Substitutions in a minibinder against Agaribacter gluconokinase

A phenylalanine on a loop of the target, Agaribacter gluconokinase, sits amid a site of nonpolar helical patches and charged side chains. The binder is a 76-residue, three-helix protein. All structures are computed, and each change in binding is a prediction rather than a measurement.

Target sequence: MSDLTSKQTRLIVIMGVSGTGKSTLAENIAQRCQAVFVDADDFHSTQAKQMMSDGIPLTDDIRDQWILRLNAHIHTLLKNQQQCVVAYSGLISRQRKAVAACCDTSLSFLLDVSFDTLEKRLINRINAKQHFFNPALLQSQFDSFNPIGKDENITVLDGELSLDILVNQVLDSVNKA

Starting binder sequence: MSEFLRKQRGSFLRLLEGVKPSPEGRERLLAQQLKIGDAWARYVAEADPELAARAERAKEEFKETVRREIEKARAQ

A model of the two together, with the target as the first chain:
């Protein structure tokens, strides 16, 4: 509890394309750690939110501005001595590095889910009369994804595992840091 | 004409032919695709009014293709 003042993980970053469950995982982790959950989608401009709602992919410039707003918020939370868990897509390498660099004690995780699995999840939502994103955005995100570089310290998780298993894997990594 | 609409059509066809949503899922997918076409054309016209007529034609071609493919799936 009060022993978190010396060296502790203050920023946890959960990444993944649409449909991987990154927000659900991040929210659960934040609750377990009594940290602030930050959904990066909340930091899109009104224009960008409308584009996503319409099924239209964002441009790189719009994503760059989005990341600047996200990182400004993260810095505010850290300045106020709060811990946070951030969920965002994590497609672009330079942006991943910028988010992780907000805190020297950050830990970053990528939910790895195959395209085929995500397609099946999307179809299940379509058939169940649930809300579903534009299928073309899935392909677009996979096409845009920058491979994880050797200079990036990102733990890749099997995103096809259950939520409980994934939460425990993240917490185990945090405890070993 | 548009790279966006070509990719959109490709993803739609892959889903329709490969994973095969239920009859009800097909109708929801159709409705979404038509709305996406409308939105795309609107964004193009707002960004460059000189492209509005071309965007409208590309949109209508896209929607006709989507409707035709759904009609084929209904007949199966």
């Amino acid at each position: 509890m009060s022993d978190l003042t010396s060296k502790q993980t203050r920023l946890i970053v959960i990444m993944g394309v649409s449909g991987t469950g990154k927000s659900t995982l991040a929210e659960n982790i934040a609750q377990r750690c009594q940290a602030v959950f930050v959904d990066a989608d909340d930091f899109h401009s009104t224009q960008a939110k409308q584009m996503m709602s319409d099924g239209i992919p964002l441009t790189d410039d719009i994503r760059d501005q989005w990341i600047l707003r996200l990182n400004a918020h993260i810095h505010t939370l850290l300045k106020n001595q709060q811990q946070c868990v951030v969920a965002y897509s994590g497609l672009i390498s330079r942006q991943r590095k910028a988010v992780a660099a907000c805190c020297d004690t950050s830990l970053s995780f990528l939910l790895d889910v195959s395209f085929d699995t995500l397609e099946k999840r999307l179809i299940n939502r379509i058939n169940a009369k649930q809300h579903f994103f534009n299928p073309a955005l899935l392909q677009s995100q996979f096409d845009s994804f920058n491979p994880i570089g050797k200079d990036e310290n990102i733990t890749v998780l099997d995103g096809e595992l259950s939520l409980d298993i994934l939460v425990n894997q993240v917490l185990d990594s945090v405890n070993k840091a | 004409m548009s790279e966006f609409l070509r990719k959109q059509r490709g993803s739609f066809l892959r889903l329709l032919e490969g994973v095969k949503p239920s009859p009800e899922g097909r109708e929801r997918l159709l409705a979404q695709q038509l709305k996406i076409g409308d939105a795309w054309a609107r964004y193009v016209a707002e960004a460059d009014p000189e492209l509005a007529a071309r965007a409208e034609r590309a949109k209508e071609e896209f929607k006709e293709t989507v409707r035709r493919e759904i009609e084929k799936a209904r007949a199966q």

The phenylalanine is target Phe132, initially touched by binder Arg28 and Gln32. Substitutions always refer to the binder, and each design is made from and compared with the baseline, the best design so far.

Design 1 is L15P+V19Y+I36V. Leu15 and Val19 in helix 1 pack on target Ile123, along with Pro135 and Glu119 respectively, while Ile36 in helix 2 meets target Asn134. Against the baseline, the variant is predicted to bind far more weakly. No reliable pose emerges. Proline may disrupt helix 1, though the other substitutions could contribute.

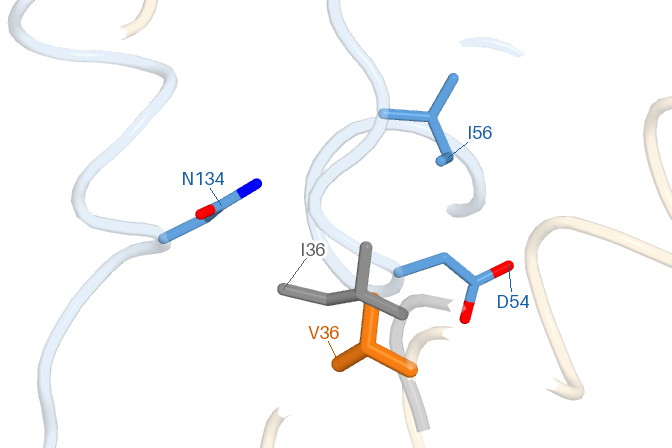
I36V on the baseline pose near target Asp54, Ile56 and Asn134, with the old side chain gray, the new one orange and target residues blue. The close-ups each come from a single predicted structure, whose polar contacts are dashed; a bond that most other predictions lack is treated as absent in the text.

Design 2 is G37A, at a helix 2 glycine with no steady target contact. Introducing it raises the predicted affinity, and it becomes the baseline. Ala37 makes no steady contact either. Alanine favors helices more than glycine does, so it may stabilize the binding helix.

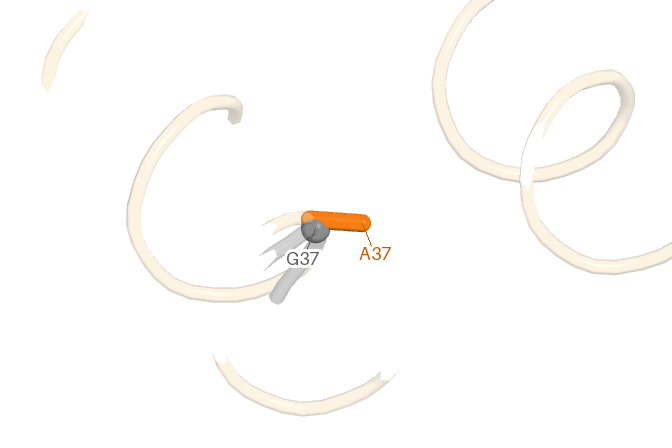
G37A, with no target residue close enough to draw.

Design 3 is P21A+L51A+A73V. Pro21, in the loop after helix 1, packs on target Ile123; Leu51 and Ala73 in helix 3 have no steady partner. Predicted binding improves, and all three substitutions are carried forward. None of the new residues steadily touches the target, and binder Ser22 loses its hydrogen bonds to target Asn127. However, binder Leu15 gains target Leu122 and Val19 gains Ile126, suggesting that helix 1 settles better onto the nonpolar patch.

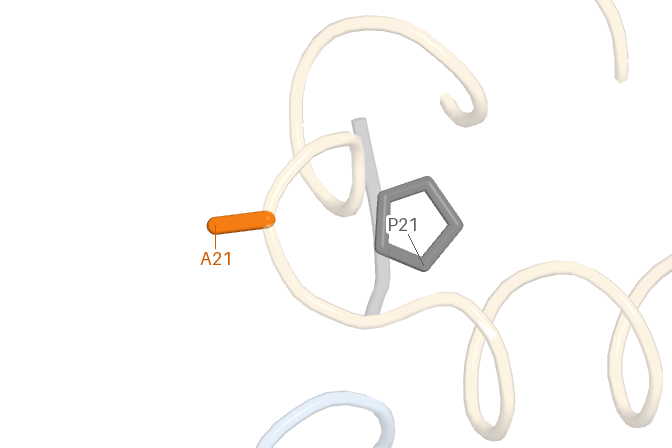
P21A, with the old binder laid onto the new pose and no target residue near enough to show.

Design 4 is F4M+L15R+R28Q+Q32F. In helix 1, Phe4 packs on target Ile56 and Pro57, and Leu15 on Glu119, Leu122 and Pro135. In helix 2, Arg28 hydrogen-bonds to the backbone of target Ile126 and Gln130, and Gln32 to that of Phe132. With these swapped in, the binder is predicted to be far weaker. It docks differently: Met4 and Arg15 lack steady partners, Gln28 meets target Phe115, and Phe32 lies against Phe115, Leu118, Glu119 and Phe142. This new packing apparently cannot replace the original anchors.

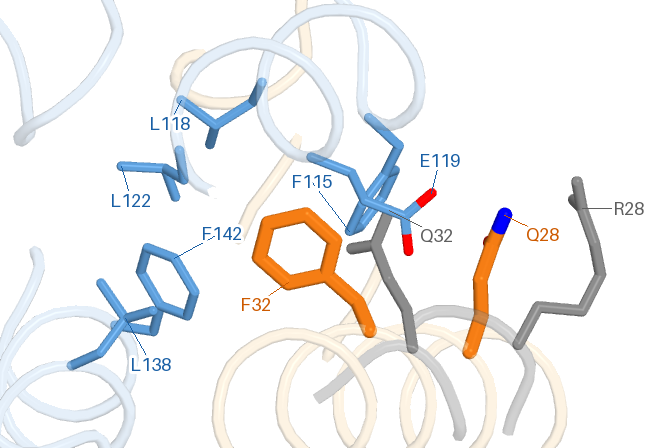
Q32F and R28Q near target Phe115, Leu118, Glu119 and Phe142, with the old binder laid onto the new pose.

Design 5 is G10E+R54E+A58E, at one helix 1 and two helix 3 positions without steady target contacts. The substitutions leave predicted affinity about the same and are not adopted. The glutamates also stay off the target. Binder Lys7 gains a salt bridge to target Asp143, with no evident net benefit.

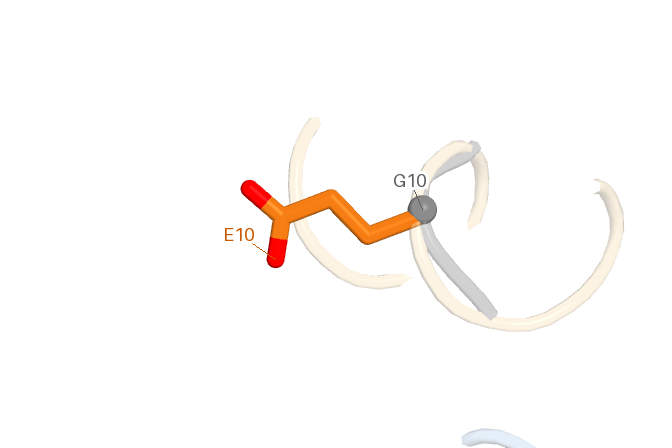
G10E, with no target residue within drawing range.

Design 6 is L30S+A31E+R54E+A58E, in helices 2 and 3, where none of the old residues steadily touches the target. This variant is predicted to bind more tightly than the baseline and replaces it. The new residues likewise lack steady contacts, but helix 1 changes partners. Binder Phe4 gains target Ala136, and Lys7 gains Gln139 and the Asp143 salt bridge, while Gln8 loses its hydrogen bond to Asn134 and Ser11 leaves Ala136. The effect seems indirect. Design 5 shares R54E+A58E, so the difference may lie in L30S+A31E or in keeping Gly10.

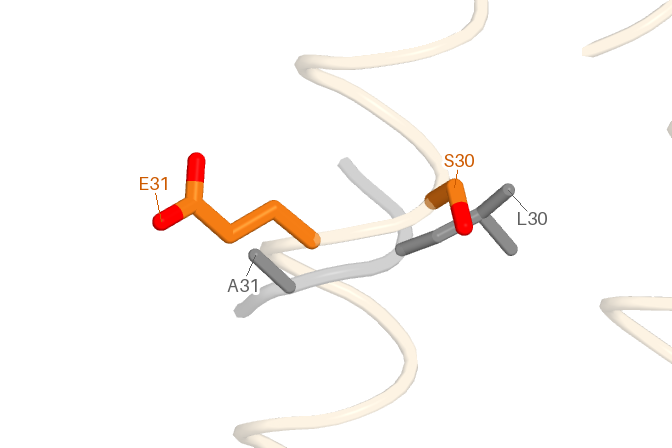
L30S and A31E, with no target residue close enough to appear.

Design 7 is F4S+Q8F+G25Q. Phe4 packs on target Pro57 and Ala136, Gln8 on Ala136, and Gly25 in helix 2 grazes Ile126 and Asn127. Introducing the set sharply lowers predicted affinity. The binder cannot be placed with confidence. Serine gives up an aromatic contact, and the two larger residues may crowd the target.

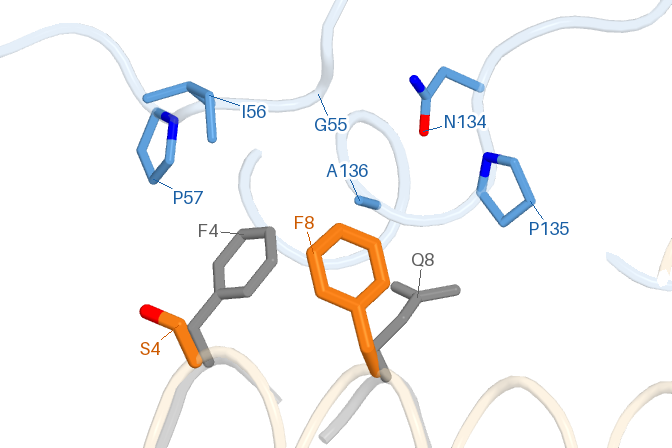
Q8F and F4S on the baseline pose near target Ile56, Pro57, Asn134 and Ala136.

Design 8 is L15W. Leu15 nestles among target Glu119, Leu122, Ile123 and Pro135. Predicted binding worsens greatly. Trp15 keeps the three nonpolar partners but not Glu119, while binder Phe4 loses target Ala136 and Lys7 loses Gln139. The indole is probably too bulky here and disturbs the seating of helix 1.

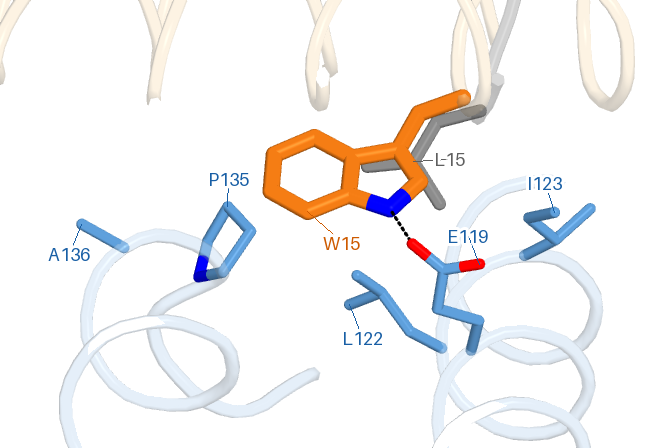
L15W among target Glu119, Leu122, Ile123 and Pro135.

Design 9 is R28M+Q33E+Y43F, all in helix 2. Arg28 hydrogen-bonds to the backbone of target Arg125, Ile126 and Gln130 and packs on Lys129 and Phe132. Gln33 brushes target Pro135, and Tyr43 rests on Met51 and Ile56. The swap yields a much weaker predicted binder. The pose shifts, no new residue holds a steady contact, and binder Leu15 and Val19 lose target Glu119 and Ile123, respectively. Methionine cannot donate arginine's hydrogen bonds, a plausible but unisolated cause.

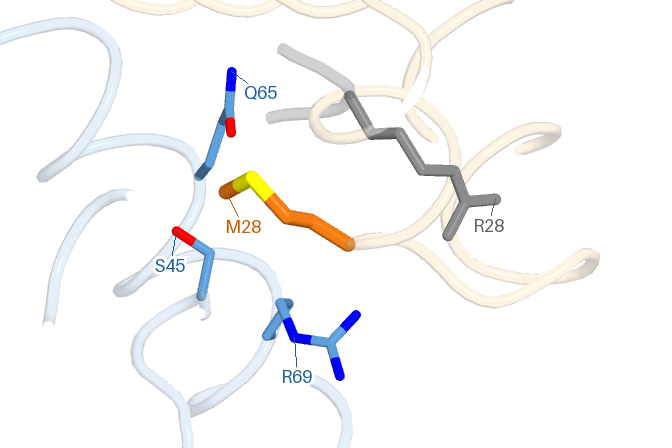
R28M near target Ser45, Gln65 and Arg69, with the old binder laid onto the new pose.

Design 10 is F4Y+K7R+L15I+W40Y. Phe4 and Leu15 occupy their nonpolar patches, Lys7 meets target Gln139 and Asp143, and Trp40 in helix 2 just reaches Ile56. These substitutions severely compromise predicted affinity. No dependable pose results. Each preserves its chemical class, so exact shape may matter, as with isoleucine's branch beside the backbone.

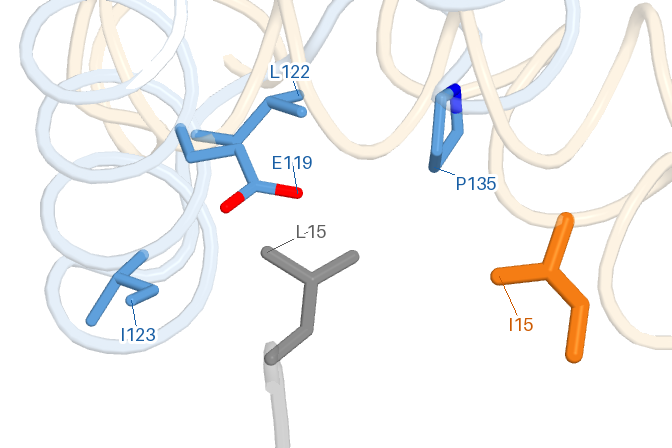
L15I on the baseline pose among target Glu119, Leu122, Ile123 and Pro135.

Design 11 is F4Y+E24Q+A39L+R42L. Phe4 touches target Pro57 and Ala136. In helix 2, Glu24 forms a salt bridge with target Lys129, Ala39 packs on Asp54, and Arg42 pairs with that aspartate's charge. Relative to the baseline, the variant is expected to bind far more weakly. Its placement is uncertain. Removing two salt bridges and setting leucines beside a carboxylate are likely costs.

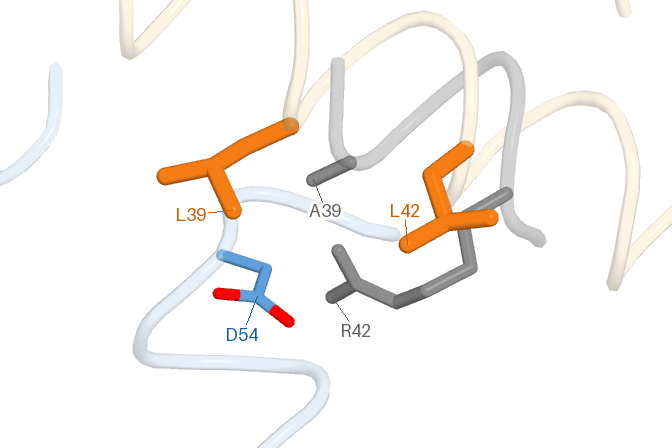
A39L and R42L on the baseline pose beside target Asp54.

Design 12 is R14H+E24W+R28W+Y43V. Arg14 in helix 1 pairs with target Glu119, and Glu24 with Lys129; Arg28 grips the backbone of Arg125, Ile126 and Gln130, and Tyr43 covers Met51 and Ile56. Introducing these substitutions greatly reduces predicted affinity. His14 hydrogen-bonds to target Glu119, Trp24 packs on Ile126 and Lys129, and Trp28 meets Ile126 and Pro135 and hydrogen-bonds to His131. Val43 hardly reaches Ile56. The added aromatic surface seems a poor trade for the salt bridges and backbone hydrogen bonds.

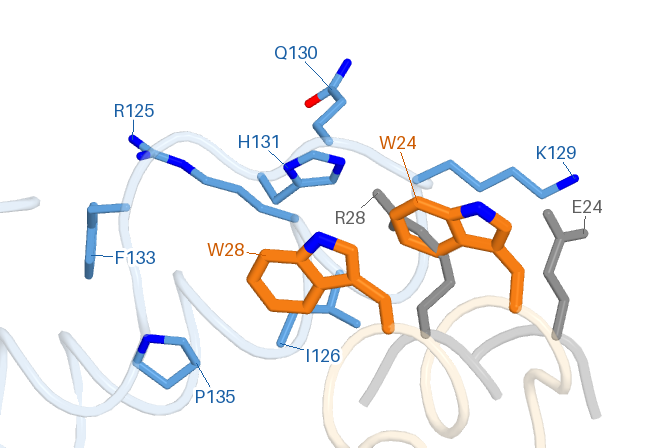
R28W and E24W near target Ile126, Lys129, His131 and Pro135.

Design 13 is F4I+G18S+A39N. Phe4 lies on target Pro57 and Ala136, the backbone of Gly18 in helix 1 hydrogen-bonds to Asn127, and Ala39 touches Asp54. Modelled binding becomes much worse. Ile4 has no steady partner, Ser18 packs on target Ile123 without the Asn127 bond, and Asn39 adds a hydrogen bond to the Asp54 backbone. Binder Gln8 and Gln32 also regain hydrogen bonds, but Leu15 loses target Leu122. Poorer seating of helix 1 may outweigh the polar gains.

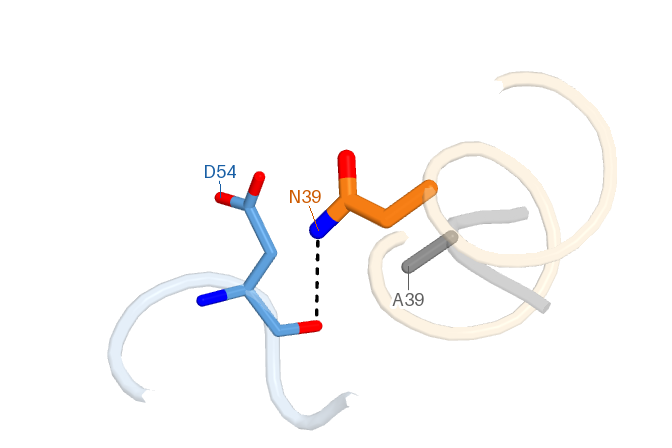
A39N beside target Asp54.

Design 14 is S11R+G18A+G25A+K72R. Ser11 in helix 1 lightly touches target Glu119 and Pro135, Gly18 bonds to Asn127, Gly25 skims Ile126 and Asn127, and Lys72 in helix 3 has no steady partner. The exchange produces a far weaker binder in the prediction. No credible pose is found. Unlike position 37, both glycines lie against the target, where even a methyl group may not fit; Arg11 could also crowd the interface.

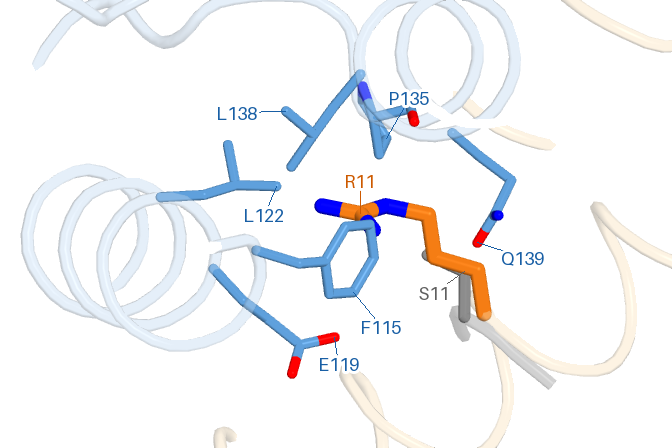
S11R near target Phe115, Glu119, Leu122, Pro135 and Gln139.

Design 15 is E24W+G25S+R42W. Glu24 and Arg42 form salt bridges with target Lys129 and Asp54, and Gly25 sits close to Ile126 and Asn127. The substitutions badly impair predicted affinity. The complex has no well-defined pose. Tryptophan can replace neither charge pair, and serine may be cramped at position 25.

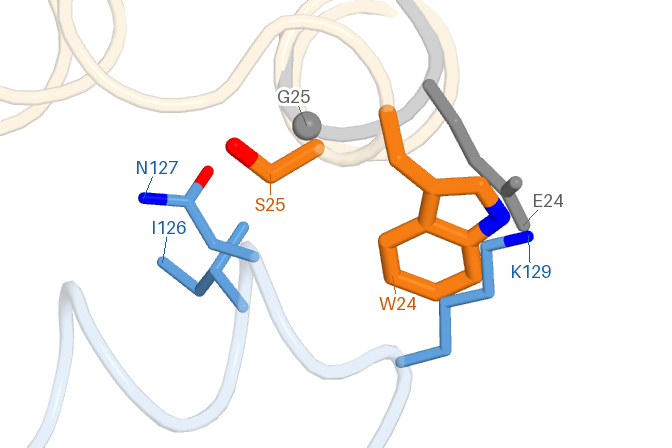
E24W and G25S on the baseline pose near target Ile126, Asn127 and Lys129.

Design 16 is R14L+G18S+E24N+Y43Q. The old residues contact target Glu119, Asn127, Lys129 and the Met51 and Ile56 pair, respectively. Compared with the baseline, this variant has far weaker predicted binding. Its docking is unresolved. Two salt bridges and an aromatic contact are removed together, and any of these losses, or the serine, could contribute.

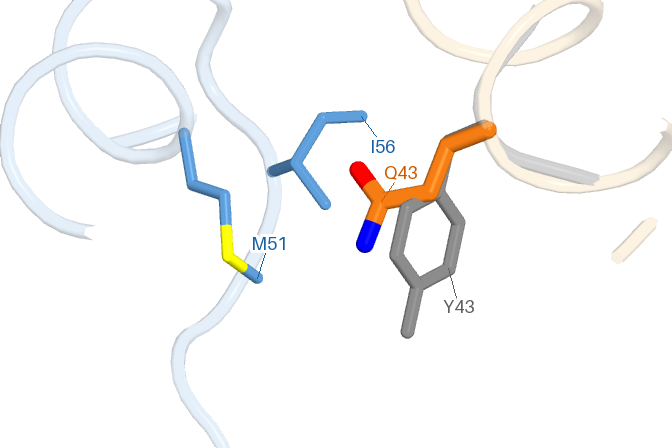
Y43Q on the baseline pose near target Met51 and Ile56.

Design 17 is F4L+R28K+Y43V. Phe4 packs on target Pro57 and Ala136, Tyr43 on Met51 and Ile56, and Arg28 bonds to the backbone of Arg125, Ile126 and Gln130. Introducing the three lowers computed affinity steeply. No trustworthy pose remains. Lysine keeps the charge but lacks arginine's broad array of hydrogen-bond donors, and the smaller aliphatic residues may not reach the rings' partners.

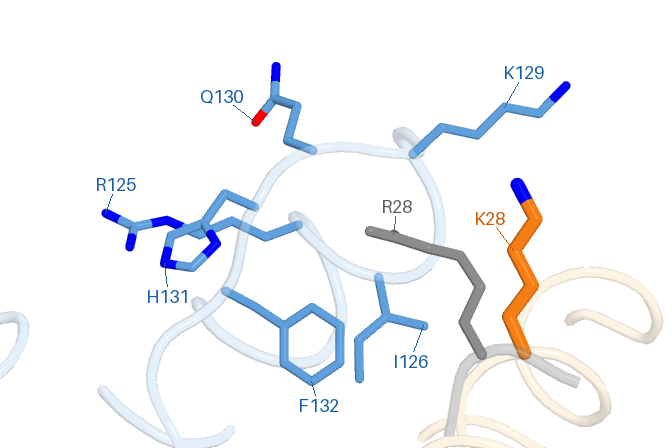
R28K on the baseline pose near target Arg125, Ile126, Gln130 and Phe132.

Design 18 is K7Y+R14Y+G18E+G25I. Lys7 and Arg14 pair with target Asp143 and Glu119, while Gly18 and Gly25 both adjoin Asn127. Predicted binding deteriorates greatly. The binder again has no reliable placement, plausibly because two charge pairs vanish as two tight positions gain bulk.

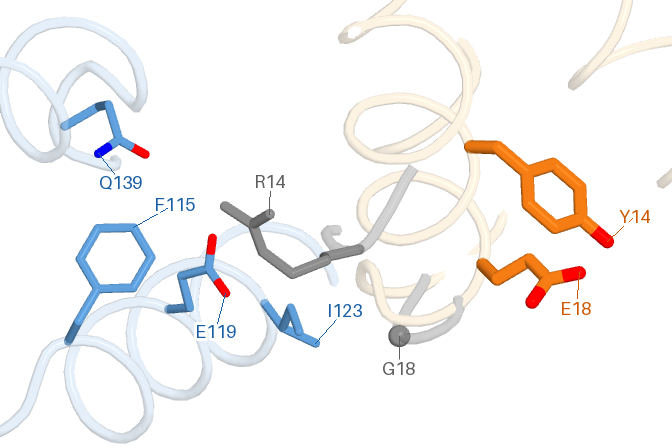
R14Y and G18E on the baseline pose near target Phe115, Glu119, Ile123 and Gln139.

The best design overall is design 6, which carries P21A+L30S+A31E+G37A+L51A+R54E+A58E+A73V. It has a confidently modelled interface and is predicted to bind far better than the start, although none of its substituted residues steadily contacts the target.

Final binder sequence: MSEFLRKQRGSFLRLLEGVKASPEGRERLSEQQLKIADAWARYVAEADPEAAAEAEREKEEFKETVRREIEKVRAQ

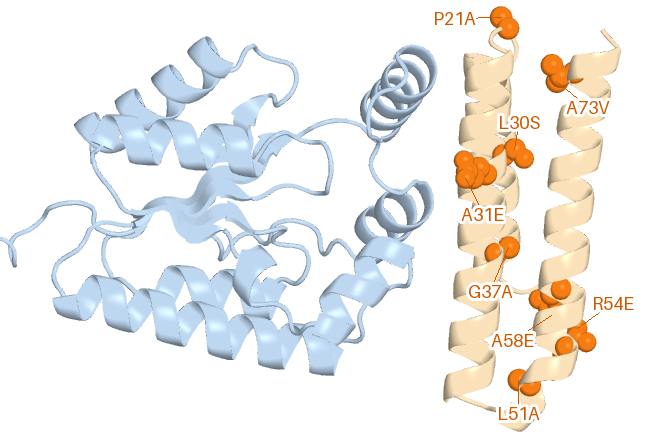
The final complex, with the target pale blue, the binder pale orange and side chains that differ from the start as orange spheres.

The predictions favor keeping the contact residues and adjusting the scaffold behind them, as G37A illustrates. The target's Leu122, Ile123, Ile126 and Pro135 patch suits moderate aliphatic side chains, binder Leu15 and Val19, and tryptophan at position 15 is disfavored even alone. The other preferences are inferred from contacts and combined substitutions. Binder Arg28 supplies hydrogen bonds to the target backbone at Arg125, Ile126 and Gln130 and, with Gln32, packs on Phe132. Binder Phe4 and Tyr43 provide aromatic cover around target Met51, Ile56 and Pro57, and Ile36 rests on Asn134 through Ala136. Binder Lys7, Arg14, Glu24 and Arg42 complement the charges of target Asp143, Glu119, Lys129 and Asp54, respectively. The predictions argue against neutralizing those pairs, replacing Arg28 or the two aromatic residues, and enlarging binder Gly18 or Gly25 beside target Asn127.